Side-chain swaps in a minibinder against a Rap1a/Tai family immunity protein

Target, from an unclassified Sphingopyxis (possibly one domain of the protein): MTALKGIVLASVALASFPGHADAGIFRTGNDLWATCNTPQSNPDFYQKYYQCSGYIIGAVDSLELSSAIEGRGECIPATANVGQITDIVIAYLRDKPAKRSLMAPNVIALAMNEAFSCRMLPAPALK

Starting binder: SFKSLADEYLKEMEKIEKEYKSGKIDKEEAAKKIYNAAAEFIVELAQLNQKSKKEKLSPEEQKEIIDLFYDLQKNKDFEKELESLKKILDIVR

The predicted pose of the binder on its target:
């Protein structure tokens, strides 16, 4: 009868994986601000900055791909670099603290729309 | 509530319209501001709809709002964008 005990334990382990452990799936503007606004005096500054910049560029690439699929083409100028895009998002988060509660990809899209007159579609919003 | 969020963006829309009519901004800048307001509203509405237990948008309302937003995204003309945003806000007011 030892096999029945193993099946029950596996089922309980699967059931104990609540959505609460999925905090990293949808980062907010607050989460992004925390990593992006780390002061240079912090010993983790470069780690936090590259996490910040990497997330932002990943989101921008995904938004540009979505725009291309929908036939709107790319918006971000070819002359823009990673540092510039990162600075734009940081400034948006700094200047609009009320927007920090929004999902991070949506904050990034809104920032790109303001800076480059992009018409990025916010991430899947009404599902 | 959806109504209070829609009222907030109605005020923003009216502010942009007033700036345009007074000559403070041109038509191109006004259209940009209307798009940005619409995108902000859609993002905030979606988050409010997801979190709310009592107030939910119907699938028909969601589709109508999305379709109007796509129309707004395609039309870079201030008057057409303004008309579409008014319709979006009216659905939830």
């Amino acid at each position: 009868m030892t096999a029945l005990k193993g099946i029950v334990l596996a089922s309980v382990a699967l059931a104990s994986f609540p959505g609460h452990a999925d905090a990293g799936i949808f980062r907010t503007g607050n989460d992004l601000w925390a990593t992006c606004n780390t002061p240079q005096s912090n010993p983790d500054f470069y780690q936090k900055y590259y996490q910040c910049s990497g997330y932002i560029i990943g989101a921008v690439d995904s938004l540009e791909l979505s725009s291309a699929i929908e036939g709107r083409g790319e918006c971000i100028p070819a002359t823009a670099n990673v540092g510039q895009i990162t600075d734009i998002v940081i400034a948006y988060l700094r200047d609009k603290p009320a927007k920090r509660s929004l999902m991070a990809p949506n904050v990034i899209a809104l920032a790109m729309n303001e800076a480059f007159s992009c018409r990025m579609l916010p991430a899947p919003a009404l599902k | 509530s959806f109504k209070s969020l829609a009222d907030e963006y109605l005020k923003e829309m009216e502010k942009i319209e007033k700036e345009y009519k007074s000559g403070k901004i041109d038509k191109e800048e006004a259209a940009k501001k209307i798009y940005n307001a619409a995108a902000e509203f859609i993002v905030e509405l979606a988050q409010l709809n997801q979190k709310s237990k009592k107030e939910k948008l119907s699938p028909e309302e969601q589709k109508e709002i999305i379709d109007l937003f796509y129309d707004l995204q395609k039309n870079k003309d201030f008057e057409k964008e303004l008309e579409s945003l008014k319709k979006i806000l009216d659905i939830v007011r």

The site combines helical target residues, including K99, N106, L110, E114, A125 and L126, with loop residues R72, S101 to M103 and S117 to P122. The binder meets it mainly through helices 2 and 3. Every structure and binding outcome here is computed, not measured. Each mutant is compared with the template, the best design so far. Swaps always name binder residues.

1. Q: Binder N36 grazes target N113 and E114, Q62 grazes target L126, and Q73 contacts target R72 and hydrogen-bonds to R119's backbone. What does N36S/Q62L/Q73M do? A: It is expected to reduce affinity. No reliable pose emerges, though losing the Q73 amide may contribute.

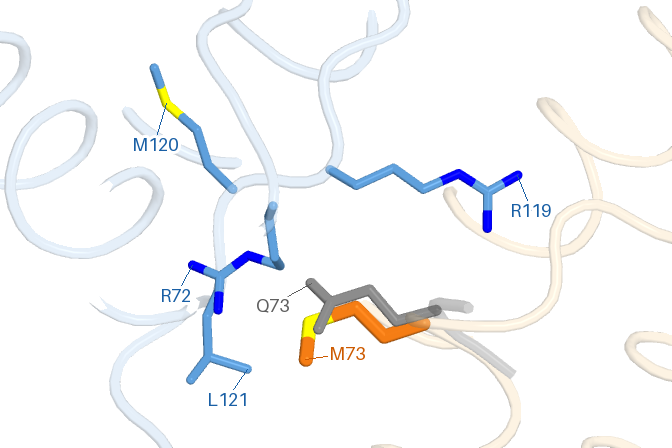
Q73M beside target R72 and R119, with the old side chain gray, the new orange and target residues blue. Throughout, dashed lines are the polar contacts of just the one model drawn; some don't hold up in repeat predictions, and the text doesn't count them.

2. Q: Binder K32 hydrogen-bonds to the target backbone at E114, and Y35 at R119 and M120, while F69 rests on target L121 and P122. How does K32Y/Y35L/F69M fare? A: Expected affinity falls sharply. The binder cannot be placed confidently, perhaps because aromatic packing disappears at 35 and 69.

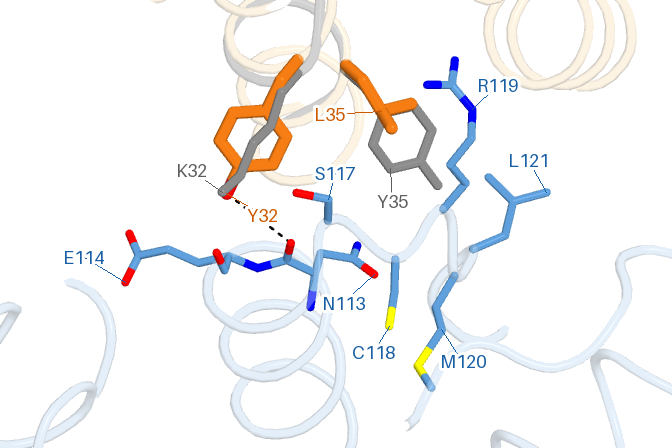
K32Y/Y35L near target E114, R119 and M120.

3. Q: Binder I66 lies against target L126, which Q62 only brushes. What follows from Q62W/I66F? A: Weaker binding is expected. The pose is uncertain, so crowding by the rings is only a guess.

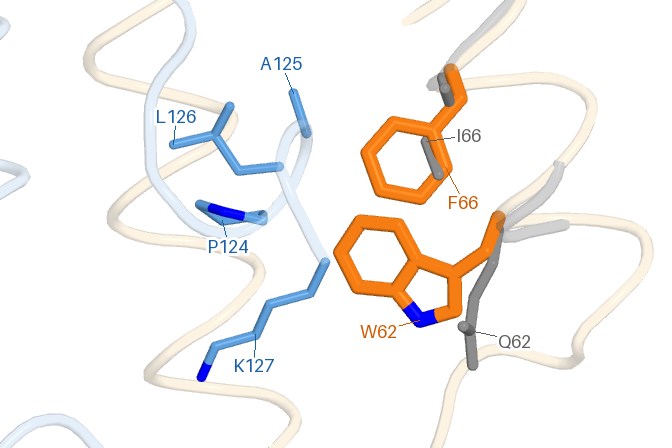
Q62W/I66F near target A125 and L126.

4. Q: Besides its hydrogen bonds, binder Y35 leans on target R119. Binder I42 skims target A125 and L126, and L57 skims L126. What about Y35F/I42V/L57F? A: Expected affinity is essentially unchanged, and the template stays. F35 loses the hydrogen bonds but still lies on target R119, V42 grazes target P124, and F57 meets target L126. The hydroxyl may be dispensable, or the new packing may compensate.

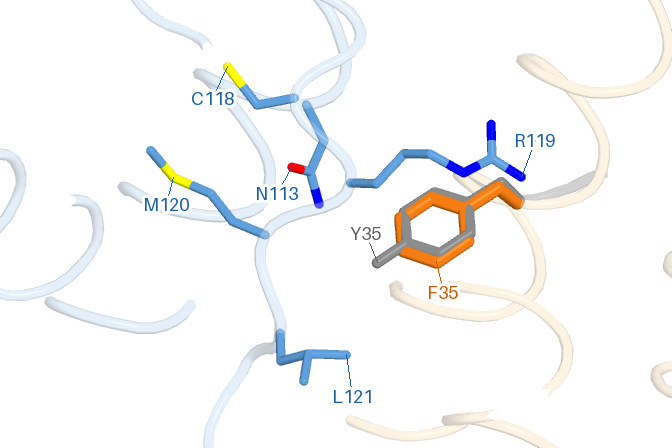
Y35F beside target R119 and M120.

5. Q: Binder V43 nestles against target L102, N106 and P122, and E81 forms a salt bridge with target R119. What does V43E/E81I do? A: A large loss of affinity is expected. No dependable pose results, but burying a charge beside leucine and proline is probably costly.

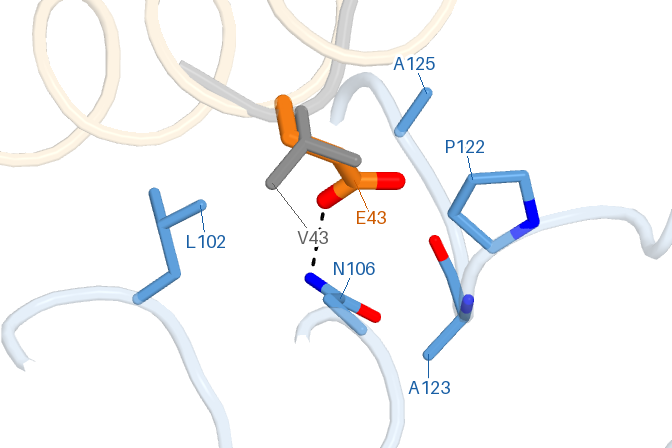
V43E among target L102, N106 and P122.

6. Q: Binder L45 contacts target L126, and N36 lightly touches target N113 and E114. How does N36K/L45H compare? A: It is expected to reduce affinity greatly. The placement is unreliable, though polar histidine may be a poor substitute in a leucine-to-leucine contact.

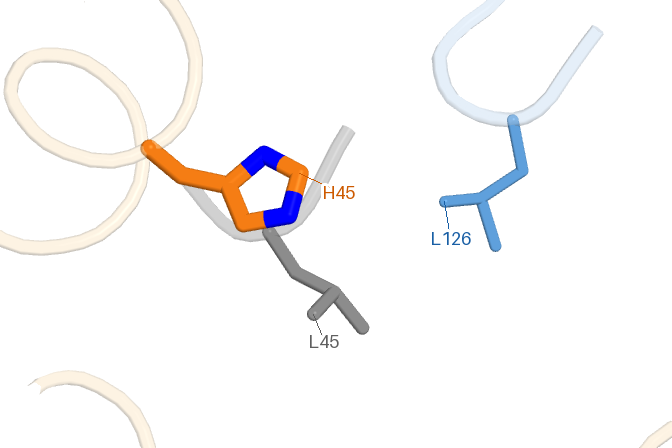
L45H near target L126, with the mutant overlaid on the template's pose.

7. Q: Binder K32 bonds to target E114's backbone, while N36 and Q62 just reach target N113/E114 and L126, respectively. What comes of K32R/N36S/Q62I? A: Expected affinity drops. R32 keeps the bond and adds contact with target S117, S36 grazes E114, and I62 settles on target L126. These contacts do not explain the decline.

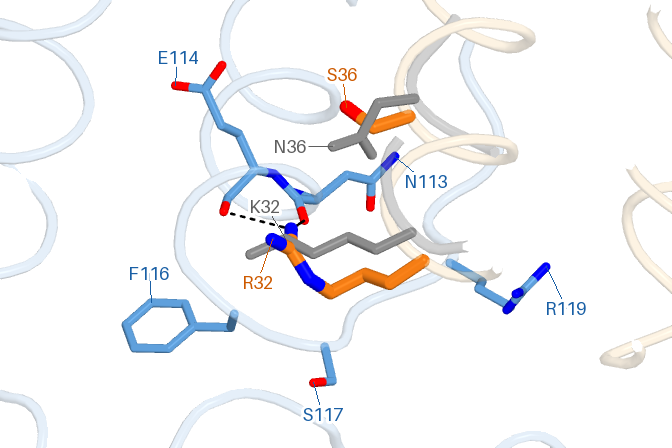
K32R/N36S near target N113, E114 and S117.

8. Q: Binder Q73 touches target R72 and R119's backbone, and E81 pairs with R119's charge. What does Q73Y/E81Q do? A: This mutant is expected to bind less tightly. Y73 hydrogen-bonds to target R72, covers L121 and bonds to R119 through its own backbone. However, Q81 hardly reaches target R119, and binder Y35 loses its bond there. A looser hold on that arginine may outweigh the gains.

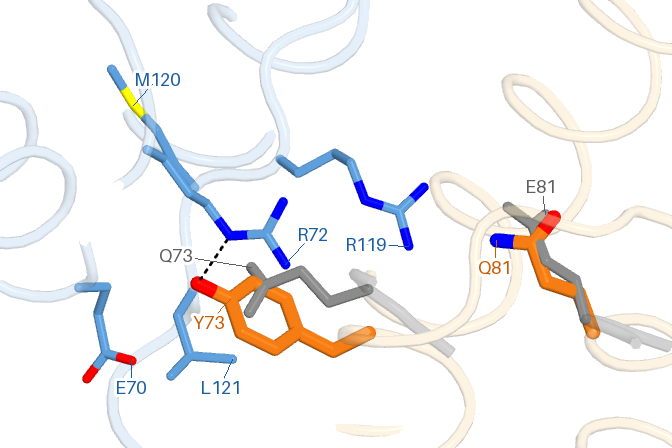
Q73Y/E81Q near target R72, R119 and L121.

9. Q: Binder A46 sits against target A125 and L126, and E81 has its salt bridge to target R119. What about A46M/E81M? A: It is expected to enhance affinity greatly and becomes the template. M46 and binder I42 now contact target P124. M81 lies along target R119, which gains a hydrogen bond from binder Q73's backbone. Flexible, nonpolar methionine plausibly suits both the proline ring and arginine's hydrocarbon stem, but neither swap can be credited alone.

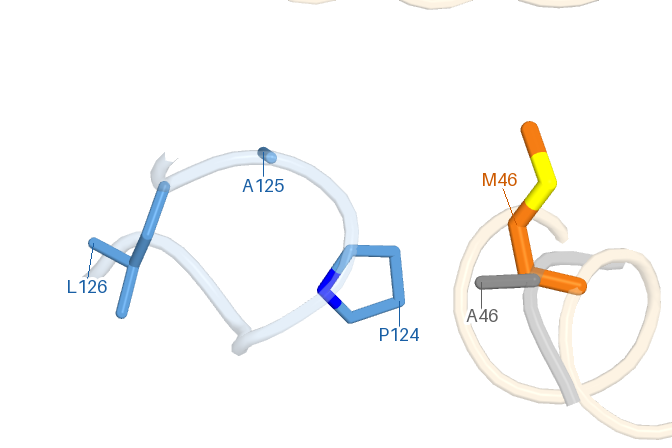
A46M beside target P124, A125 and L126.

10. Q: In this template, binder K32 bonds to target E114's backbone and touches S117, Q62 has no lasting contact, and N75's backbone bonds to target R119. How does K32N/Q62E/N75S fare? A: Tighter binding is expected, so all three swaps carry forward. N32 hydrogen-bonds to target S117, S75 keeps the backbone bond, and E62 makes no stable contact. The short amide may suit serine's hydroxyl, although its effect is not isolated.

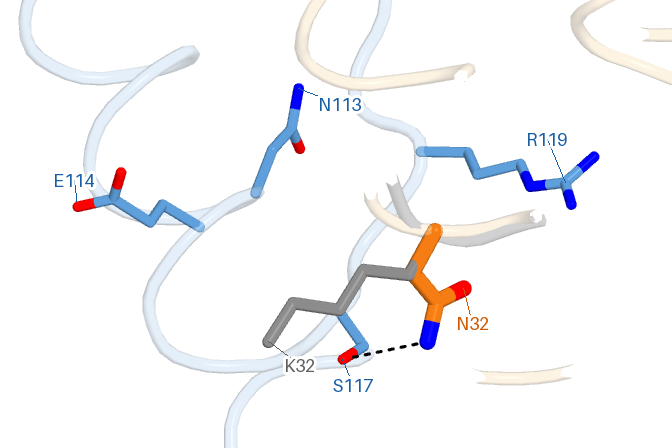
K32N near target E114 and S117.

11. Q: Binder Y9 hydrogen-bonds to target K99, and F69 covers target L121, P122 and L126. What does Y9F/F69Y do? A: Expected affinity falls steeply. F9 loses contact, Y69 lies on target L121 and P124 and bonds to P122's backbone, and binder N32 releases target S117. Removing one hydroxyl and adding another in a nonpolar patch could each be responsible.

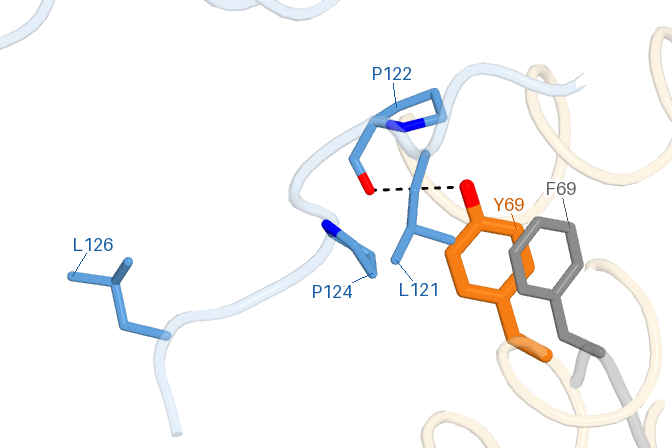
F69Y among target L121, P122, P124 and L126.

12. Q: Binder A31 grazes target R119, S75's backbone bonds to it, and Y35 rests on it while bonding to the R119 and M120 backbone. What follows from A31R/Y35H/S75Q? A: Much weaker binding is expected. R31 brings positive charge near target R119, H35 keeps only the packing, and Q75 scarcely touches it. Since mutant 4 tolerates losing Y35's bonds, repulsion or the lost bond at 75 seems likelier to matter.

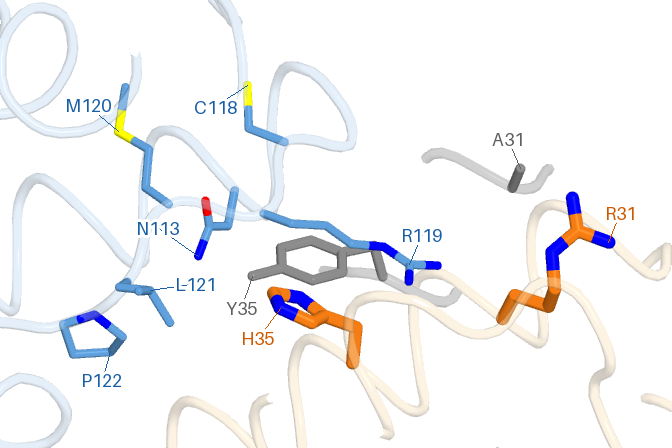
A31R/Y35H around target R119 and M120.

13. Q: Binder V43 fits against target L102, N106 and P122, while I66 now only skims target L126. How does V43Q/I66W compare? A: It is expected to reduce affinity substantially. Q43 additionally reaches target L110 and W66 meets target P124, but binder Y9, E44 and Q47 lose contacts with target K99, L102 and M103, respectively. The larger side chains may push the binder out of position.

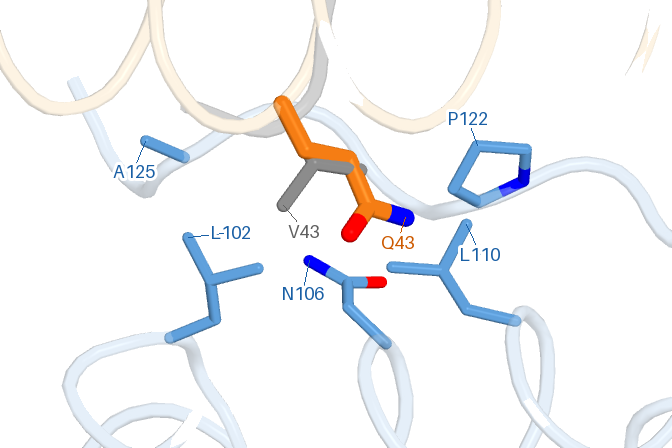
V43Q among target L102, N106, L110 and P122.

14. Q: Binder M46 now rests on target A125, while A31 and I66 brush target R119 and L126, respectively. What about A31I/M46Q/I66T? A: Expected affinity declines. Q46 adds a bond to target A125's backbone, I31 and T66 remain marginal, and binder Y35 loses its bond to target R119. The new bond may not repay the cost of stripping water from an amide.

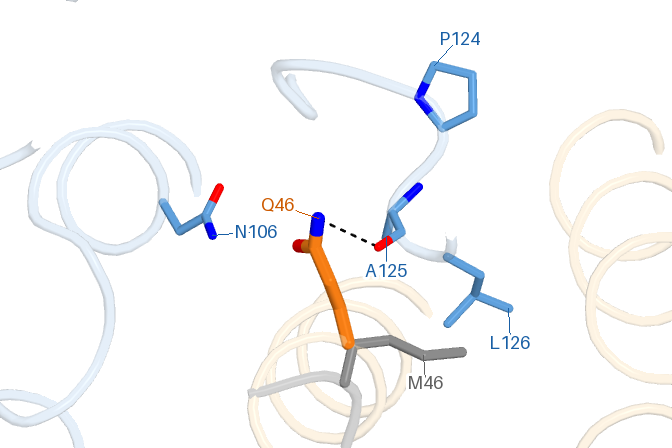
M46Q near target P124, A125 and L126.

15. Q: Binder Q47 bonds to the target backbone at S101 and M103 and touches L102, while M81 lies on target R119. What does Q47L/M81H do? A: A major drop in affinity is expected. L47 merely contacts target S101. Binder H81 and N32 bond to target R119, but the backbones of Q73 and S75 let go. Leucine's side chain cannot hydrogen-bond, which probably contributes.

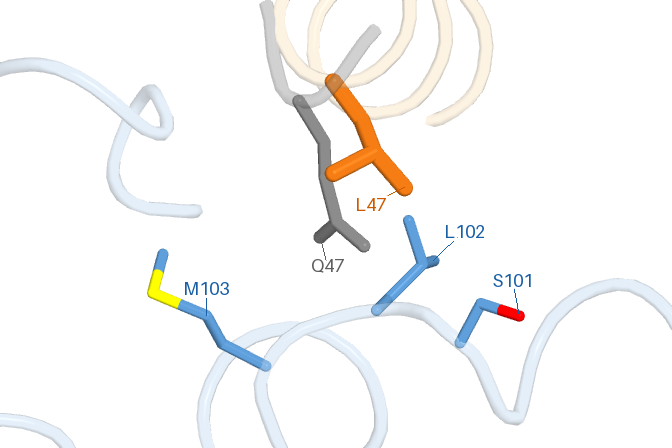
Q47L beside target S101, L102 and M103.

16. Q: Binder N32 bonds to target S117, V43 contacts target L102, N106 and P122, and E44 pairs with target K99 and touches L102. How does N32F/V43N/E44D fare? A: It is expected to bind far more weakly. No trustworthy pose appears. Position 43 again turns polar, and the shorter aspartate may not reach target K99.

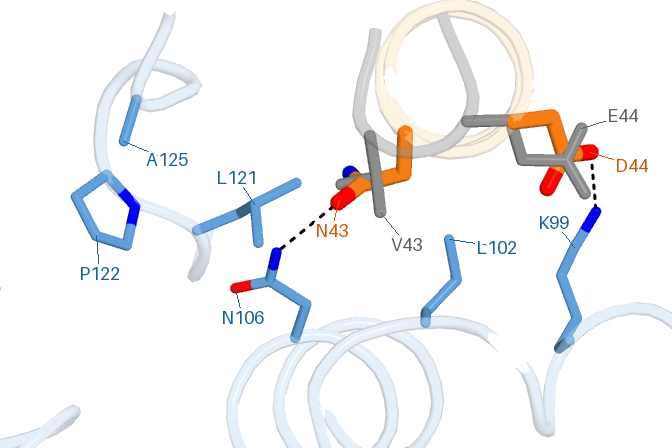
V43N/E44D near target K99, L102 and N106.

17. Q: Binder N36 rests on target N113, Q47 holds the target's S101 to M103 loop, and Q73 bonds with target R119. What comes of N36S/Q47A/Q73M? A: It is expected to reduce affinity severely. S36 only grazes target E114 and A47 target L102, while binder Y9 releases target K99. M73 contacts target R72 and L121 but bonds to R119 only through its own backbone. Lost amide hydrogen bonds are a plausible cause.

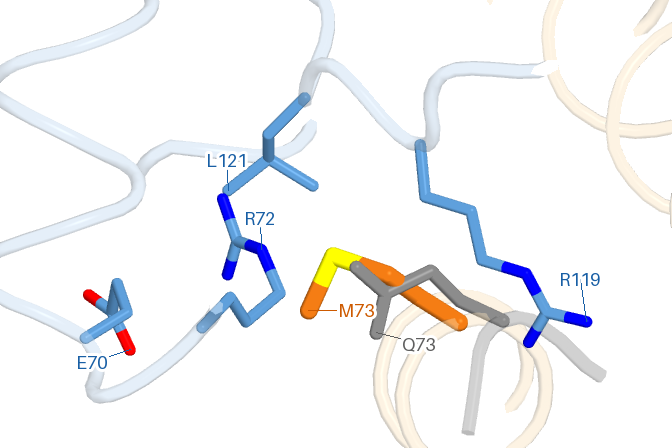
Q73M beside target R72, R119 and L121.

The best design is mutant 10, which carries K32N/A46M/Q62E/N75S/E81M. It has a confidently modelled interface and is expected to bind far more tightly than the starting binder.

Final binder: SFKSLADEYLKEMEKIEKEYKSGKIDKEEAANKIYNAAAEFIVELMQLNQKSKKEKLSPEEEKEIIDLFYDLQKSKDFEKMLESLKKILDIVR

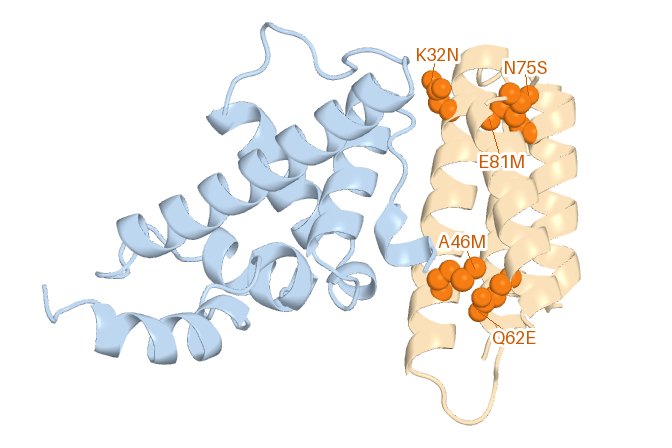
The final complex, with the target pale blue, the binder pale orange and side chains that differ from the start as orange spheres.

Because the swaps come in groups, preferences at single positions are inferences. The predictions favor nonpolar binder side chains against the target's L102 and L121 to L126 surfaces: a small valine at 43, methionine at 46 and phenylalanine at 69. Around target R119, they favor tyrosine or phenylalanine at binder 35, methionine at 81, glutamine at 73 and backbone hydrogen bonds from 73 and 75. The favored polar anchors are binder Q47 for the target's S101 and M103 backbone, N32 for target S117, and Y9, E40 and E44 for target K99.

The predictions argue against polar residues at binder 43, bulky rings at 66, positive charge beside target R119, and giving up the amide at binder 47 or 73. Extra contacts alone do not ensure higher predicted affinity, especially when existing ones are lost in exchange.